Student: The target is an RNA binding protein from Staphylococcus saccharolyticus.

Target sequence: MLSGKQMRYLRSLAHKIDPTFHVGKGGMNGNMTKQINEILKNHELVKIHILQNNFDDKNDLAQELASATQSELVQVIGSMIVLYKEVENNKEITLP

Starting nanobody, numbered sequentially: EVQLVESGGGLVQAGGSLRLSCVASGITSSSSMLAWYRQPPGNERDWVATISRSIIVYADSVKGRFTVSRDNAKNTLYLQMNSLEPEDTATYYCWDNWEDIWGQGTLVTVSS

Backbone model:
């Protein structure tokens, strides 16, 4: 469980990163969870770009993604979702 | 409109190698996310590898044997498959994540 201070720090970092994963016109599926999990193994902070296709509420999608990948939901702004997961190797981020 | 056409499939002996190509026509950004999937006979389509501007990720079953790359000048995605096993037999598809567009597929058969 991240503290408020830790969460604000992660959001400040999130402004600096580009999306590395996209949820396109076909929406979310289980193979995308596998792909995001592989990305999170090496990148503690991942930004996901979403086309608003069949989803009425991106917050629901974001919580489903965080749960499925066992990651923390950092931010949902516009068409972007940001996830955080501590990695075992190649730590990039020191939380305050 | 984006169109994807796979090629390079065929029959190969176990332990052998093949390189698949996927030529994209239409406008595809170099930062677009492209992927390889495969569908074994009678089974569901399953993820193989994904490449974007900043990442390359592989399914556990192909790590160390398969390499994905792309040539932006030719709008072509490649899958180099080494140390092929009968379990790799499948129709291989390329996929554009953003457009949710699939190629028609190319068949790879690995005999023992």
């Amino acid at each position: 469980m991240l503290s408020g201070k830790q969460m604000r720090y992660l959001r400040s970092l999130a402004h600096k990163i580009d999306p590395t994963f996209h949820v396109g016109k076909g929406g979310m599926n289980g193979n995308m969870t596998k792909q995001i999990n592989e990305i999170l193994k090496n990148h503690e902070l991942v930004k996901i770009h979403i086309l608003q296709n069949n989803f009425d509420d991106k917050n629901d999608l974001a919580q489903e993604l965080a749960s499925a990948t066992q990651s923390e939901l950092v931010q949902v702004i516009g068409s972007m979702i940001v996830l955080y997961k501590e990695v075992e190797n190649n730590k990039e981020i020191t939380l305050p | 409109e984006v169109q994807l056409v796979e090629s390079g499939g065929g029959l190969v002996q176990a332990g052998g190698s093949l390189r698949l190509s996927c030529v994209a026509s239409g406008i595809t950004s170099s930062s677009s996310m492209l992927a390889w999937y495969r569908q074994p006979p009678g089974n569901e389509r399953d993820w193989v590898a994904t490449i974007s501007r900043s990442i390359i990720v592989y399914a556990d079953s192909v790590k160390g044997r398969f390499t994905v790359s792309r040539d932006n000048a030719k709008n072509t995605l490649y899958l180099q498959m080494n140390s092929l096993e009968p379990e790799d037999t499948a129709t291989y598809y390329c996929w554009d994540n953003w457009e949710d567009i699939w190629g028609q597929g190319t068949l790879v058969t690995v005999s023992s």

Tutor: Every structure and change in binding here is computed, not measured.

Student: What happens with the binder's isoleucine 55 to glycine and asparagine 97 to glutamine?

Tutor: The predicted effect is strongly negative, with no reliable pose. Ile55 in CDR2 originally rests against target Thr20 and Ile39, while Asn97 in CDR3 hydrogen-bonds to the backbone of target His22. Removing one side chain and lengthening the other could disturb either contact.

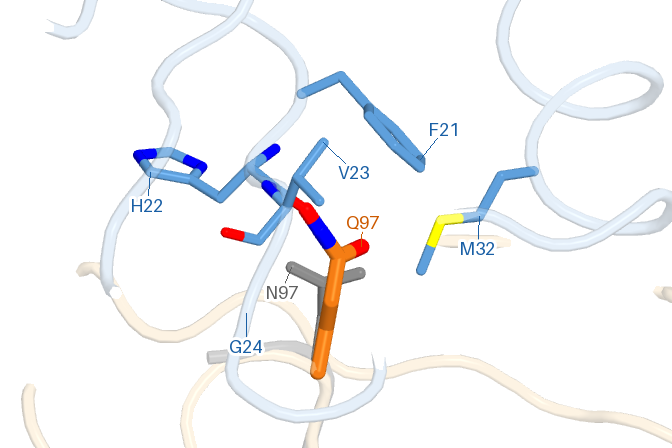
Asparagine 97 to glutamine near target Phe21 and His22, with the old side chain gray, the new one orange and target residues blue. In every panel, a dashed line is a polar contact in that particular model; the text counts only contacts that most of the models share.

Student: And serine 54 to arginine, valine 57 to isoleucine and tryptophan 98 to arginine?

Tutor: Together they are expected to enhance affinity, and become the working design. The larger Ile57 keeps valine's contacts with target Glu38 and Ile39 and also reaches Gln35, possibly fitting that helix better. Position 54 goes from grazing target Thr20 to grazing His43. Arg98 keeps target His22 but gives up His49, Leu51 and a backbone hydrogen bond to Lys25. No single mutation can be credited.

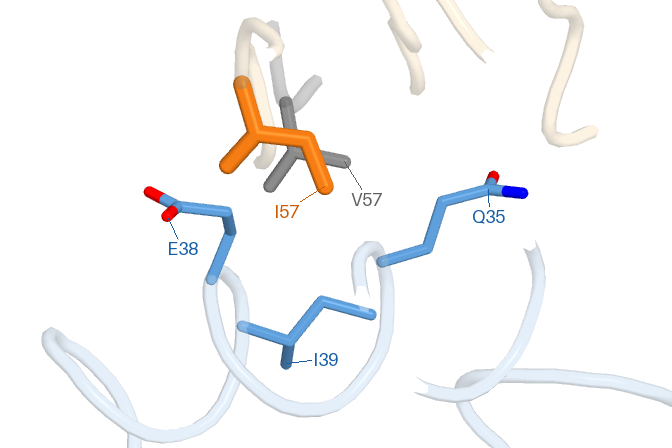
Valine 57 to isoleucine beside target Gln35, Glu38 and Ile39.

Student: What about arginine 54 to glycine with isoleucine 55 to lysine?

Tutor: That is computed to be highly unfavorable, and the pose becomes uncertain. Ile55 lies against target Thr20, Ile39 and His43, where lysine's charge may be poorly accommodated. Glycine might also loosen the loop.

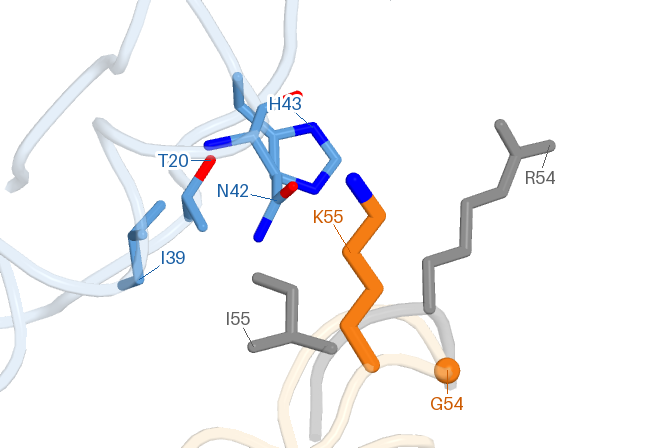
Arginine 54 to glycine and isoleucine 55 to lysine, overlaid on the earlier pose near target Thr20, Ile39 and His43.

Student: Methionine 33 to alanine with arginine 53 to serine?

Tutor: This pair is predicted to stabilize the complex and is carried forward. Met33 in CDR1 touches target Thr20 and Phe21, whereas Ala33 has no lasting contact, and neither residue at 53 has any. The binder's Trp47 gains a hydrogen bond to target Gln35, so perhaps smaller side chains let the binder settle differently.

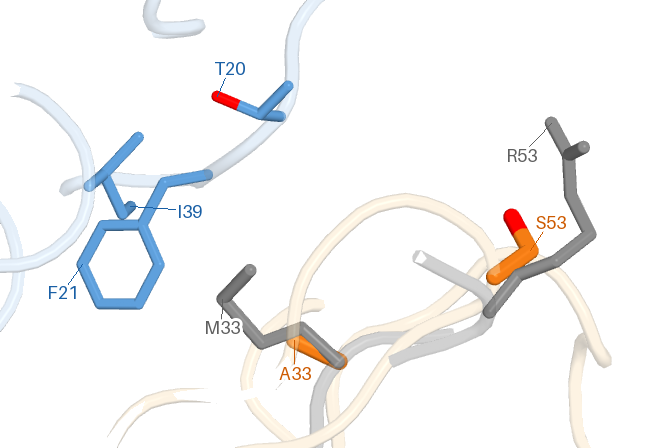
Methionine 33 to alanine and arginine 53 to serine, with target Thr20, Phe21 and Ile39.

Student: Serine 52 to threonine, isoleucine 56 to threonine and glutamate 99 to asparagine?

Tutor: Predicted binding is about the same, so the working design stays. Thr52, with its extra methyl, newly touches target Thr20. Positions 56 and 99 make no consistent contact before or after.

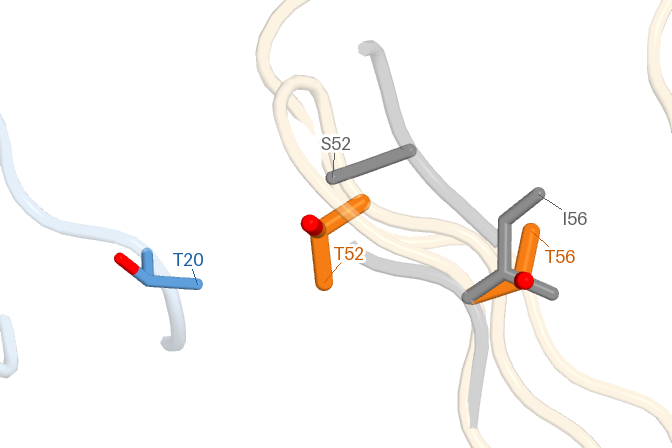
Serine 52 to threonine and isoleucine 56 to threonine, with target Thr20.

Student: Serine 52 to threonine alone?

Tutor: The computed effect is neutral. Thr52 and the binder's Arg54 both gain interactions with target Thr20, but Ile55 trades target Ile39 for Asn42 and His43. These shifts may cancel.

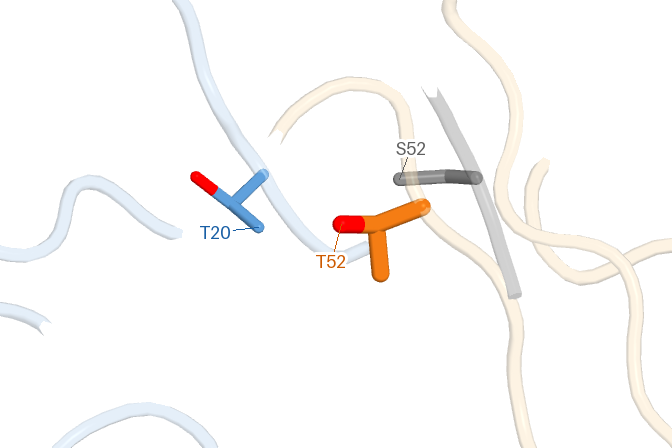
Serine 52 to threonine beside target Thr20.

Student: Serine 52 to threonine with glutamate 99 to asparagine?

Tutor: No real change in affinity is expected. Thr52 again meets target Thr20, and Arg54 gains hydrogen bonds to target Thr20 and His43, while position 99 stays uninvolved. Added contacts need not improve the prediction.

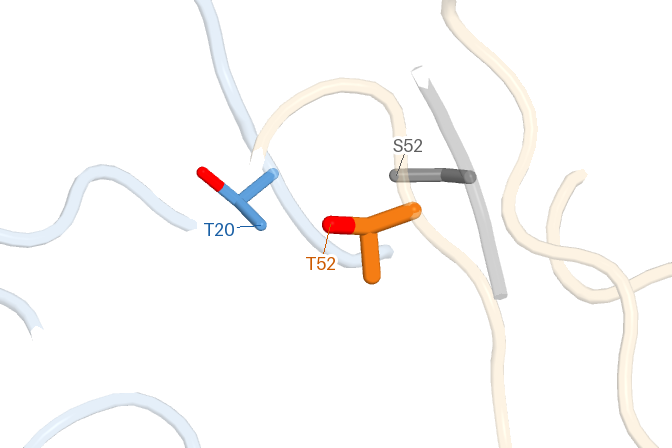
Serine 52 to threonine next to target Thr20.

Student: Arginine 54 to phenylalanine, isoleucine 55 to tyrosine and asparagine 97 to lysine?

Tutor: These are expected to hurt badly, leaving no dependable pose. In the working design, Arg54 forms a salt bridge with target Asp18, which phenylalanine cannot do. Tyrosine may be too bulky against target Ile39, and lysine lacks the amide Asn97 offers target His22.

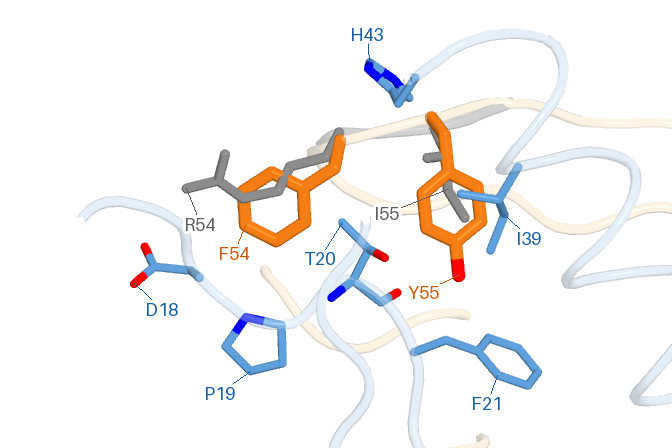
Arginine 54 to phenylalanine and isoleucine 55 to tyrosine, overlaid on the earlier pose near target Asp18, Thr20 and Ile39.

Student: Serine 31 to aspartate?

Tutor: The prediction hardly moves, and the mutation is not kept. Neither side chain at this CDR1 position engages the target.

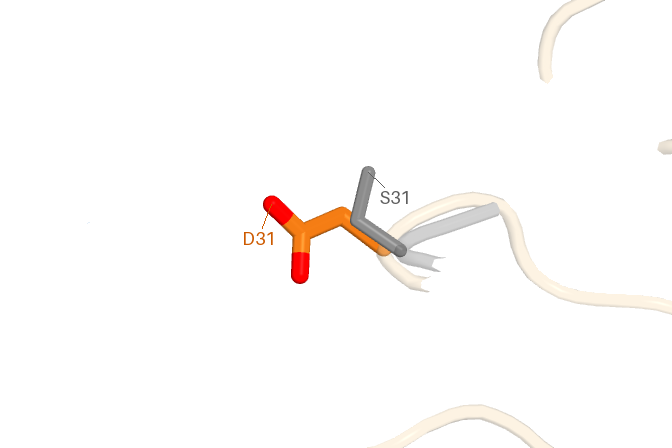
Serine 31 to aspartate, with no target residue close enough to draw.

Student: Threonine 50 to leucine, isoleucine 55 to leucine and isoleucine 57 to asparagine?

Tutor: They are predicted to destabilize the complex severely, and no pose is convincing. Leucine cannot replace Thr50's hydrogen bond to target Gln35. Leu55 changes the shape presented to target Ile39, and Asn57 puts a polar group where isoleucine covers the helix. Any of these could be responsible.

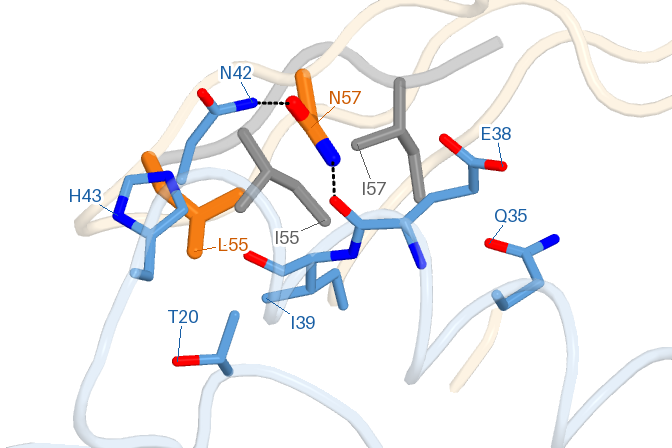
Isoleucine 55 to leucine and isoleucine 57 to asparagine, near target Gln35, Glu38 and Ile39.

Student: Serine 52 to threonine with isoleucine 56 to threonine?

Tutor: Modelled affinity is essentially unchanged, so neither is adopted. Thr52 picks up target Thr20 and Ile55 picks up target Asn42, while position 56 still has no persistent contact.

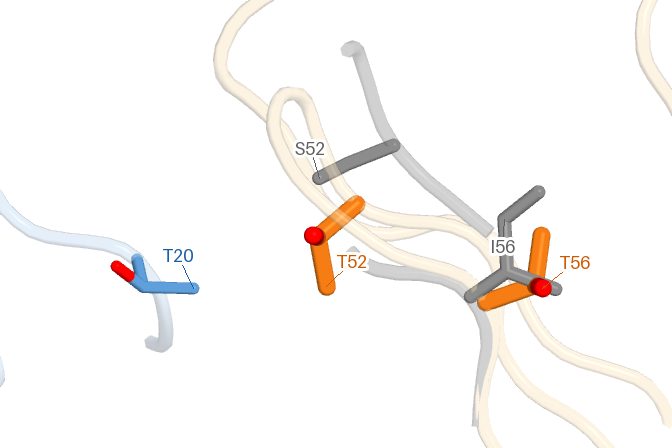
Serine 52 to threonine and isoleucine 56 to threonine, shown with target Thr20.

Student: Serine 32 to glutamate?

Tutor: This is computed to be favorable and joins the working design. Neither residue holds a contact with the target, so contacts do not explain it. Longer-range attraction to the target's basic residues is only a guess.

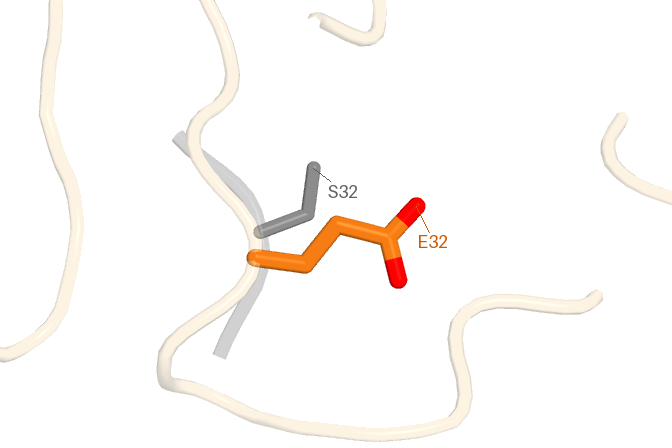
Serine 32 to glutamate, with no target residue within drawing range.

Student: Arginine 54 to lysine?

Tutor: The predicted effect is negligible, and arginine stays. Lysine still lies against target Thr20 but loses the salt bridge to Asp18, suggesting that this bridge is dispensable.

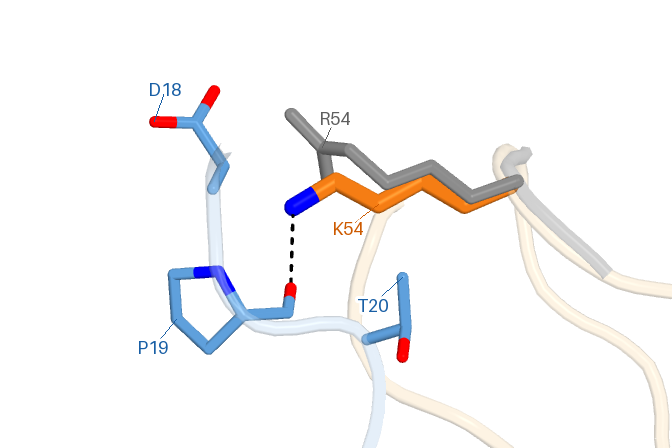
Arginine 54 to lysine near target Asp18, Pro19 and Thr20.

Student: Aspartate 100 to glycine?

Tutor: That is expected to reduce affinity sharply. Neither residue contacts the target consistently, but the binder's Trp95 loses target Phe21 while Arg98 gains target Leu51. Glycine's flexibility may let CDR3 rearrange.

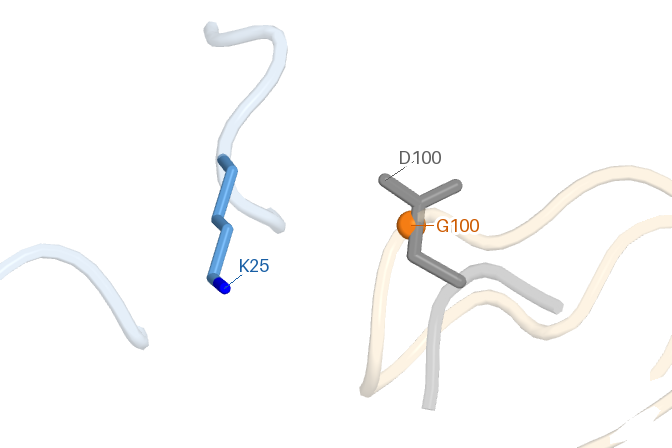
Aspartate 100 to glycine, with target Lys25.

Student: Asparagine 97 to glutamine alone?

Tutor: The predicted effect is large and negative. Gln97 still touches target Phe21 but loses His22, including the backbone hydrogen bond. The binder's Trp95 also loses Phe21, and Trp47 its hydrogen bond to target Gln35. New salt bridges to target Lys34 and Lys41 do not compensate. One extra methylene apparently misplaces the amide.

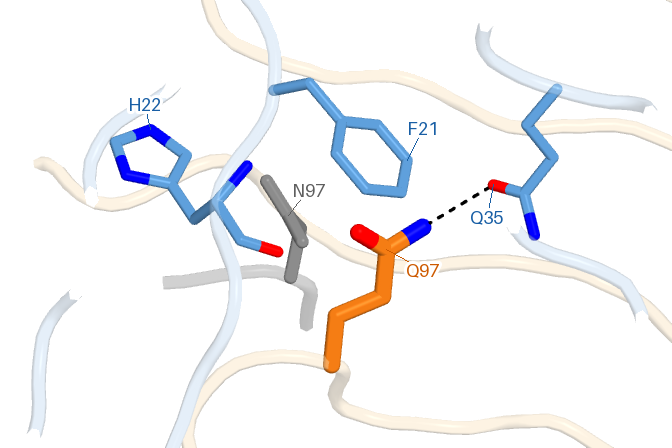
Asparagine 97 to glutamine beside target Phe21, His22 and Gln35.

Student: Isoleucine 55 to serine, asparagine 97 to valine and arginine 98 to glycine?

Tutor: The combination is computed to be very unfavorable, with no trustworthy pose. Serine offers target Ile39 little nonpolar surface, valine's side chain cannot hydrogen-bond to target His22, and glycine removes the arginine lying against that histidine. Their individual effects are unresolved.

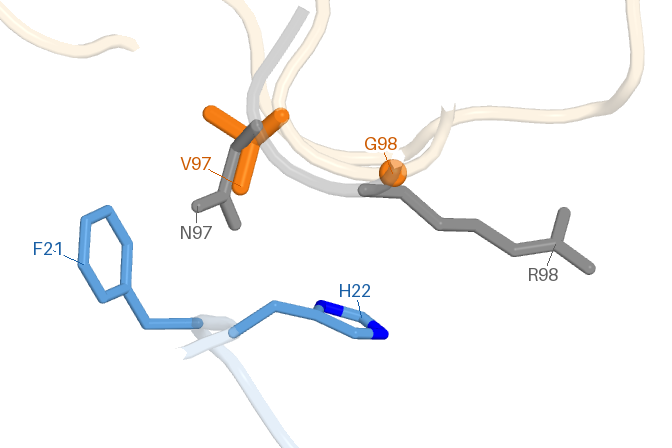
Asparagine 97 to valine and arginine 98 to glycine, overlaid on the earlier pose near target Phe21 and His22.

Student: Which design is best overall?

Tutor: The working design with Glu32, Ala33, Ser53, Arg54, Ile57 and Arg98. It is predicted to bind far better than the start, with a confidently modelled interface.

Final sequence: EVQLVESGGGLVQAGGSLRLSCVASGITSSSEALAWYRQPPGNERDWVATISSRIIIYADSVKGRFTVSRDNAKNTLYLQMNSLEPEDTATYYCWDNREDIWGQGTLVTVSS

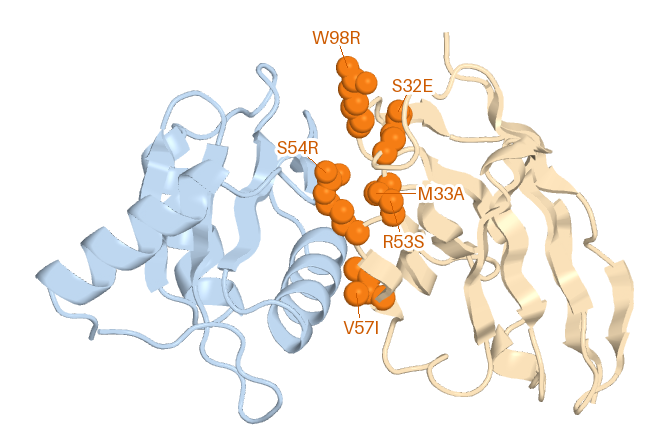
The final complex, with the target pale blue, the binder pale orange and mutated side chains as orange spheres.

Student: What does this target want from a binder?

Tutor: At the target's Phe21 and His22 strand, the predictions favor a short amide, Asn97, flanked by aromatic Trp95 and by Arg98. Along the target helix, they favor Tyr37, Trp47 and Thr50 hydrogen-bonding to Gln35, with branched, nonpolar Ile55 and Ile57 against Ile39. Every design replacing Ile55 fares much worse, though each carries other mutations too.

The predictions also favor glutamate at binder position 32 and small residues at 33 and 53 as a pair. They accept arginine or lysine at 54 and the substitutions tried at 31, 52, 56 and 99. They argue against lengthening Asn97 or putting glycine at 100.